The target was a TfoX/Sxy family protein from Azohydromonas: MPTAIPEFIAHTIEQMSALGGVQAKKMFGGWGLFKDGLMFAVVIQDELYFKVDDENLARFESRHLKPFTYEAKGRQVALRYFQAPAETLEDPHAMAEWAANAWACALRNRKPAKPPKAPKATKPPKASAARR

The starting binder was this nanobody, numbered sequentially: QVQLVESGGGLVRTGGSLRLSCAASGSFLFLFPVKWYRQAPGLQREWIATIKRDGSVEYASSVEGRFTGSRENEETVYLYLNNLEPEDTAVYYCEVYDFIYKESYWGQGTQVTVSS

The predicted pose of the binder on its target:
Amino acid sequence: MPTAIPEFIAHTIEQMSALGGVQAKKMFGGWGLFKDGLMFAVVIQDELYFKVDDENLARFESRHLKPFTYEAKGRQVALRYFQAPAETLEDPHAMAEWAANAWACALRNRKPAKPPKAPKATKPPKASAARR
Amino acid sequence: QVQLVESGGGLVRTGGSLRLSCAASGSFLFLFPVKWYRQAPGLQREWIATIKRDGSVEYASSVEGRFTGSRENEETVYLYLNNLEPEDTAVYYCEVYDFIYKESYWGQGTQVTVSS
């Protein structure tokens, strides 16, 4: 049961053709943009945000691009997803650069496969959380 | 529209264990915390755990030490129920509050029954 993709999402993915392999998936609050199973961007309220870590943060801050924030229980929560520069939606070459940067961020931050005998989440045939 | 689906309930004997799952239909759970609740017959719904985005978990005192929550991937969260007692018999629900649209989403629940 695939959800119909809104026009803004479809356009955004088309602009990312140089990166390729981008899938949109609906989530609470918006849409996630994935490549090879890794989310590297989100669309919230028709605005594109790219994944950020300490390695690429300065690129966003130098352009005065801001993280997405929402209010939870009286506190602001900032996601590590920052506004895409406006030119990415109009210029495929700009999008190619920024989307690749965000995907590199997703690769740097992907979770490693768990060891075969992880201390927490487990293969729980007995549902014994103490074992994994 | 995204829907929550709980699974993993069933009938177990006292001292037994179960693993409950909460998944978003065709989507990911990662933006917001996932909360677990339970409701026993004749009682009010009880909060039992909150699994945060970063995987850390807060527990109600009634289940701390026996239940373990985990976020093992972007699609599913789990609640491991150990050392179950008859008092743990309830329908277990997961909930996501969408802080952008100010709406709660609930699954239909999964029944856990603990026999003596």

All structures and binding effects here were predicted by computer, not measured.

The first design made the change F28N in CDR1. All told, it was predicted to bind more strongly than the start. The phenylalanine had only grazed target K26, M27 and F28, whereas N28, in a shifted pose, formed a backbone-to-backbone hydrogen bond with target K26. The smaller residue may have let the loop settle against that strand. This design became the current lead.

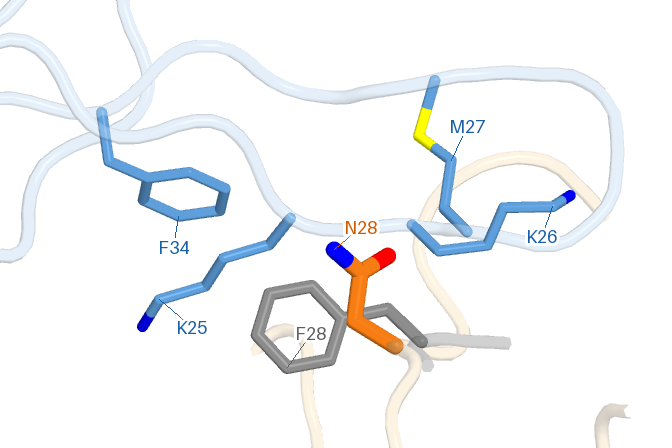
F28N, with the old side chain gray, the new one orange, and target K25, K26, M27 and F34 blue. Each close-up shows one of several predicted models, with close polar atoms joined by dashes; only those that persist from model to model count as bonds in the text.

The predicted effect of L31G, also in CDR1, was detrimental. The leucine had rested against target M27, G29, I44 and L79, with a backbone hydrogen bond to target Y70; glycine merely brushed Y70. The pose moved, and binder F30 took over contact with I44 and L79 but left target Y81. Binder S27 and N28 each lost a hydrogen bond as well, so the rearrangement apparently fell short of replacing the leucine.

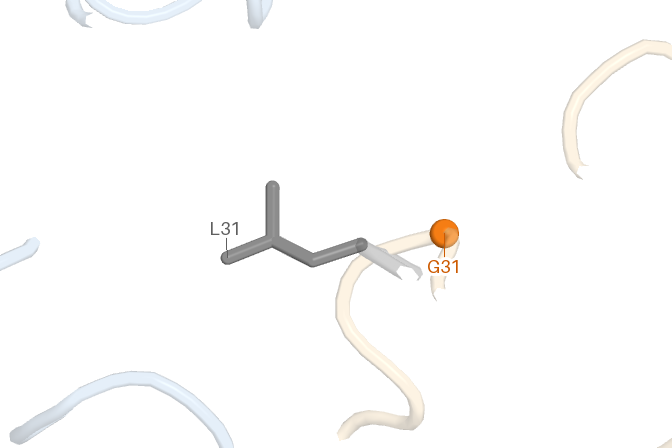
L31G, with the old binder laid onto the new pose and no target residue near enough to draw.

After L31I, Y59F and D98K, the binder was expected to bind far more loosely than the current lead, and no reliable pose emerged. Binder Y59 had made no steady contact, but L31 had covered a hydrophobic patch and D98, in CDR3, had hydrogen-bonded to the backbone of target G29. Lysine cannot accept a hydrogen bond as aspartate does, though no single change could be blamed.

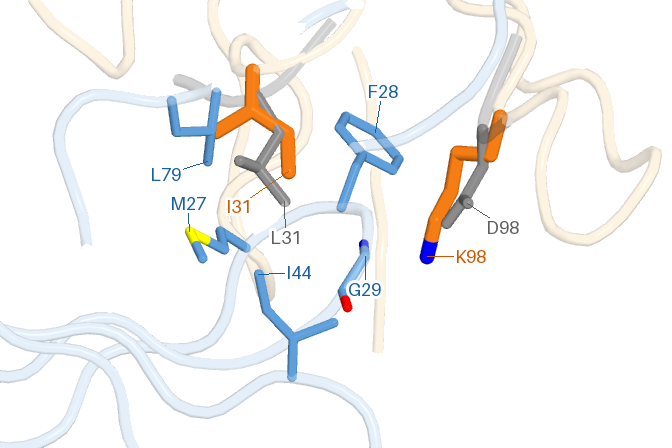
L31I and D98K laid onto the earlier pose, beside target M27, F28, G29, I44 and L79.

I'd call the design with F30Y, L31Y and R53P a heavy loser in predicted binding. Binder F30 had touched target M27, M39 and Y81, while binder L31 and R53 had both met target L79. The tyrosines brought hydroxyls to a largely nonpolar surface, and proline could have distorted CDR2. Without a dependable pose, these remained guesses.

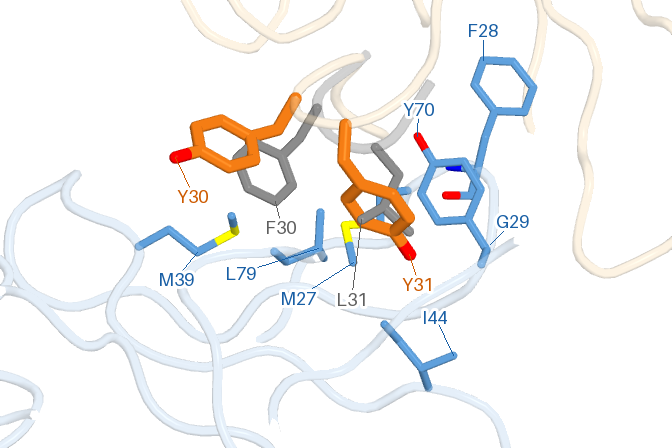
F30Y and L31Y laid onto the earlier pose, near target M27, M39, I44, Y70 and L79.

With S27V, L31M and F99Y installed, the binder was computed to be far inferior, and its placement was uncertain. Binder S27 had hydrogen-bonded to the backbone of target K26 and M27, which a valine side chain cannot do. The other changes altered the hydrophobic L31 and the ring lying against target Y70 and A72, so any of them might have contributed.

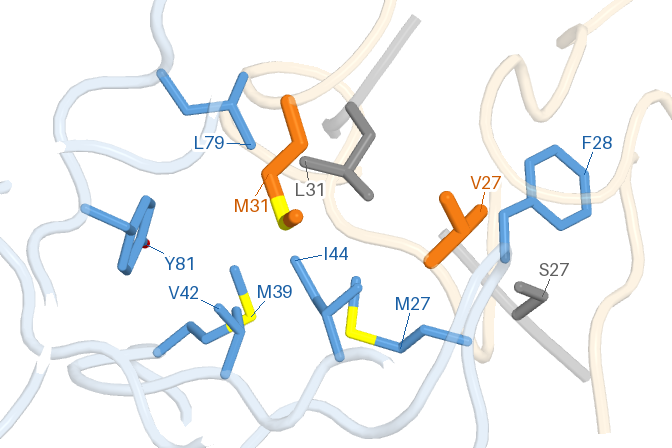
S27V and L31M, with target M27, F28, M39, V42, I44, L79 and Y81.

The predicted affinity conferred by G26S roughly equalled that of the current lead. Glycine and serine alike only skimmed target K26, suggesting room for a small side chain but little for it to do. The pose shifted, and binder F30 lost contact with target M27. The change was not kept.

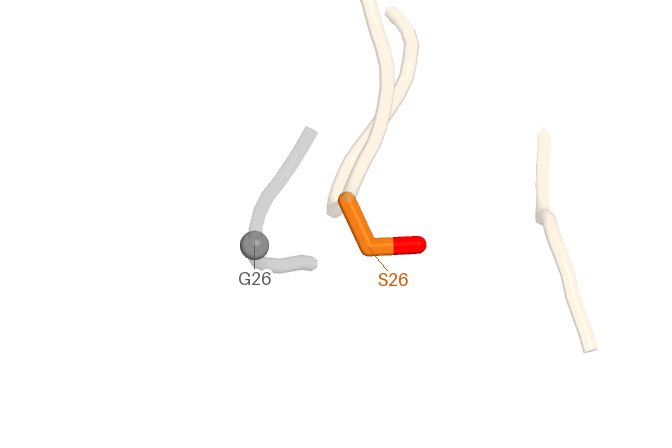
G26S, with no target residue near enough to draw.

All told, the design combining N28H, F32P and F99A was predicted to bind much more weakly. It could not be placed with confidence. Besides altering the residue paired with target K26, it removed two rings: binder F32 had lain against target F28, G29 and Y70, and binder F99 against target Y70 and A72. Losing that aromatic surface was a plausible cause.

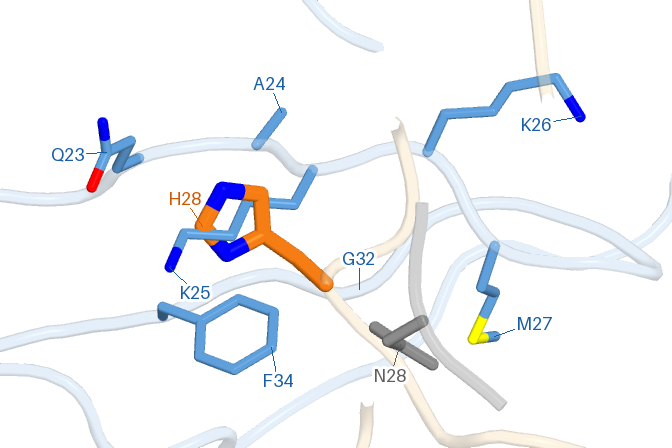
N28H laid onto the earlier pose, near target K25, K26, M27 and F34.

The modelled effect of V57F in CDR2 was about neutral. Although the pose shifted, neither residue held a steady contact with the target, so the added ring presumably had nothing to bind. The current lead still carried only F28N.

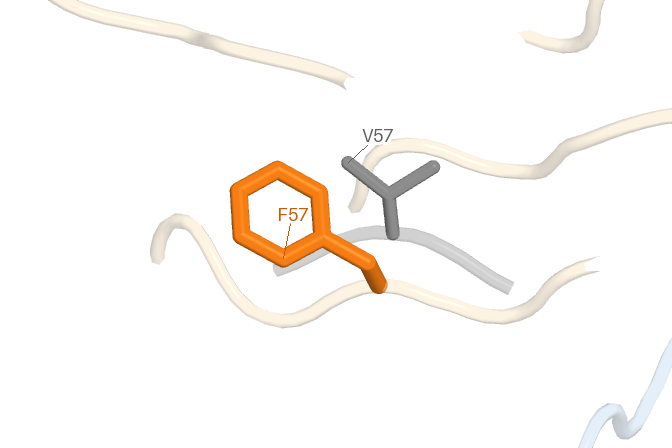
V57F, with no target residue close enough to show.

After N28W, the binder was expected to bind far more loosely. The backbone pairing with target K26 gave way to a complex with no trustworthy pose. Since phenylalanine had also fared worse than asparagine here, a bulky ring probably hindered the loop's approach to the strand.

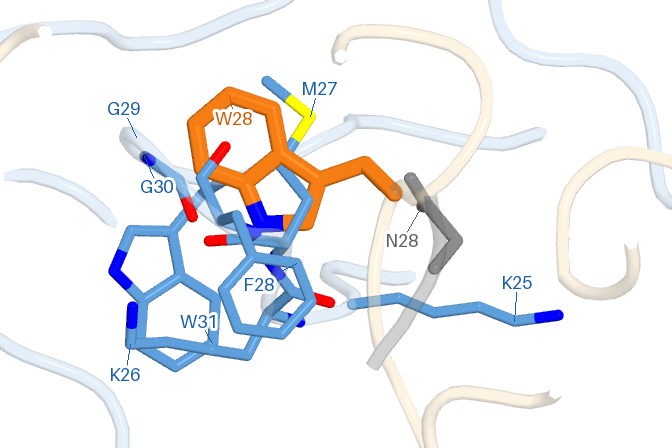
N28W laid onto the earlier pose, beside target K25 through W31.

I'd call the combination of L31G, K52Y and R53Y a big winner in predicted binding. In CDR2, Y53 kept the arginine's contact with target L79 and added a hydrogen bond to the backbone of target R80. Y52, like the lysine before it, made no steady contact. G31 gave up the leucine's packing but retained the backbone hydrogen bond to target Y70.

As the pose shifted, the backbone of binder G26 bonded to target K25, and binder N28 traded its bond with target K26 for contact with target F34. Binder S27 lost its bond to target M27. Because L31G alone had hurt, one or both tyrosines evidently mattered, but their shares could not be separated. This design, still carrying F28N, became the current lead.

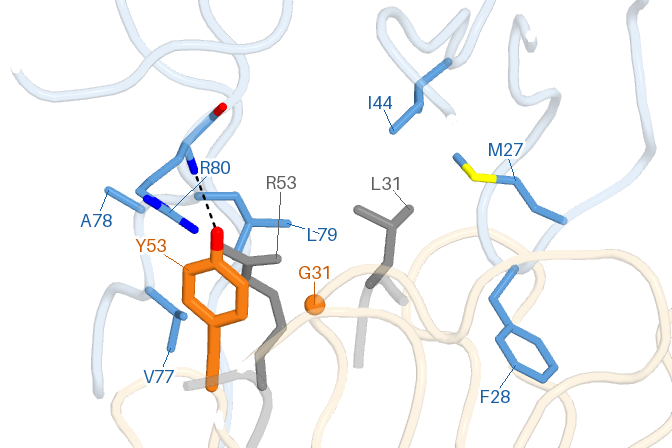
L31G and R53Y, with target M27, I44, L79 and R80 among the surrounding residues.

With D98N, F99H and I100Y installed in CDR3, the binder was predicted to be far inferior to the current lead. N98 bonded to the backbone of target F28 instead of G29. H99 kept the old contacts and added a bond to the backbone of target E71, while Y100 gained a bond to target Q45 but left G29. Binder F32 also lost G29, and binder Y80 let go of target P116 and A118. The looser hold around G29 may have outweighed the new hydrogen bonds.

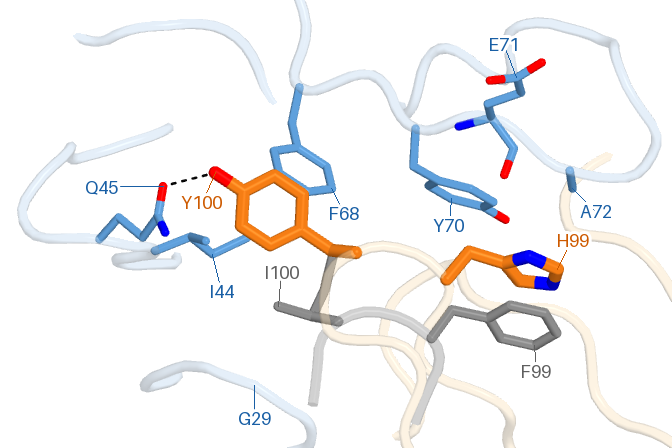
F99H and I100Y, with target G29, I44, Q45, F68, Y70, E71 and A72.

The computed affinity conferred by N28W, Y53E and I100R trailed far behind that of the current lead, with no convincing pose. Binder N28 had nestled against target F34 and M39, Y53 against target L79, and I100 against target G29, I44, Q45 and F68. Tryptophan had already done badly alone, and putting charges beside mostly nonpolar residues could have added to the cost.

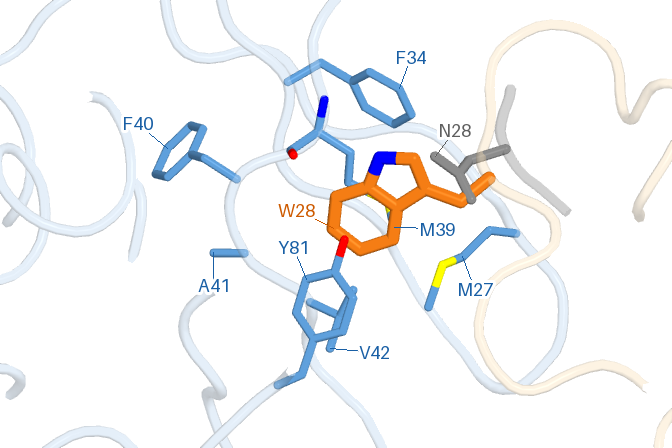
N28W laid onto the earlier pose, near target M27, F34, M39, V42 and Y81.

All told, the G26F design was predicted to bind much more weakly. The glycine's backbone hydrogen bond to target K25 disappeared, and the ring only grazed target K25 and F34. Nearby, binder V2 and S27 lost their hold on target K26, and binder N28 left F34. Serine had been tolerated in the previous lead, so bulk was the likely problem.

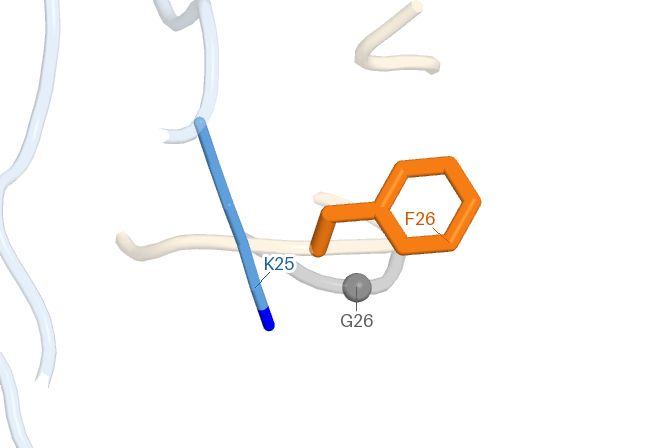
G26F beside target K25.

The predicted effect of P33D, Y53R and F99Y together was severely detrimental, and the pose was left unresolved. Binder P33 and F99 had both touched target Y70, so the design put a charge and a hydroxyl near that ring. It also removed the tyrosine that bonded to target R80. Which change mattered most was unclear.

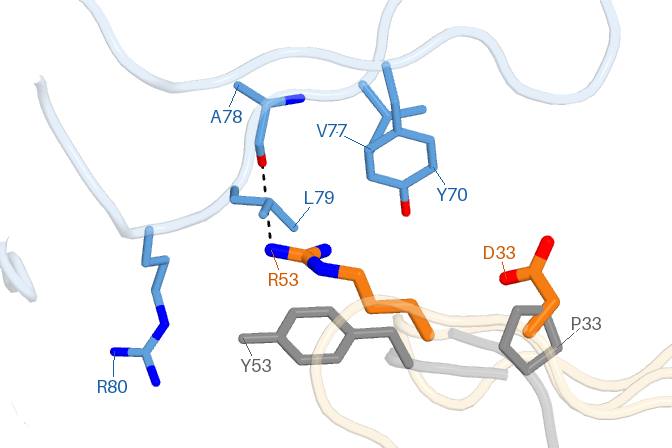
P33D and Y53R, with target Y70, V77, A78, L79 and R80.

After D98A, the binder was expected to bind far more loosely. The aspartate had leaned on target F28 and hydrogen-bonded to the backbone of target G29; alanine scarcely reached F28. Binder F32 and I100 also lost G29. A new bond from binder Y101 to G29 and a salt bridge from binder E58 to target K73 did not compensate, suggesting that D98 helped hold this target loop in place.

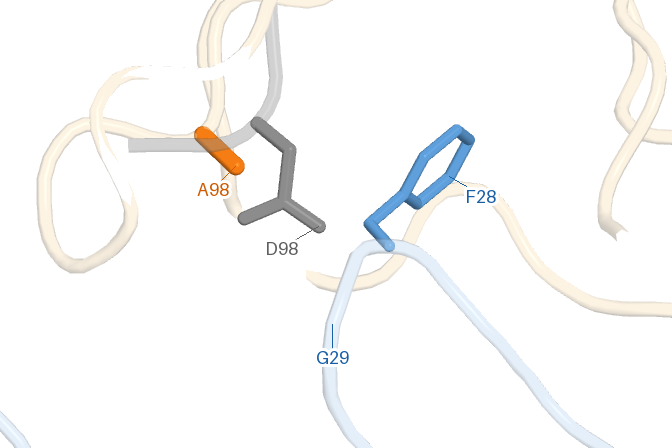
D98A beside target F28 and G29.

The best design overall carried F28N, L31G, K52Y and R53Y, and was predicted to bind far better than the start, with a confidently modelled interface. Its sequence was: QVQLVESGGGLVRTGGSLRLSCAASGSNLFGFPVKWYRQAPGLQREWIATIYYDGSVEYASSVEGRFTGSRENEETVYLYLNNLEPEDTAVYYCEVYDFIYKESYWGQGTQVTVSS

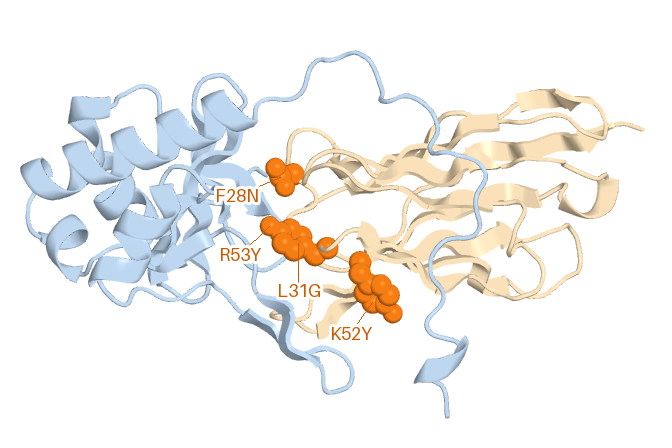
The whole final complex, with the target pale blue, the binder pale orange and side chains that differ from the start as orange spheres.

For this target, the predictions favored compact CDR1 residues along the strand bearing target K25 and K26: binder G26 and S27 for hydrogen bonds, and asparagine rather than a large ring at 28. They favored enclosing target F28 and G29 with binder F32, I100 and Y105, and with aspartate at 98 bonding to the backbone. Binder F30 covered the hydrophobic surface around target M27, I44 and L79, while binder P33 and F99 met target Y70. Glycine at 31 was favored only alongside the CDR2 tyrosines, of which Y53 reached target L79 and R80. Framework E72 and E74 formed salt bridges with target K111 and K51, though their value went untested.

The predictions argued most directly against bulky rings at binder positions 26 and 28 and against trimming D98. Less certainly, since those changes came in groups, they disfavored charged or more polar replacements at 30, 33, 99 and 100.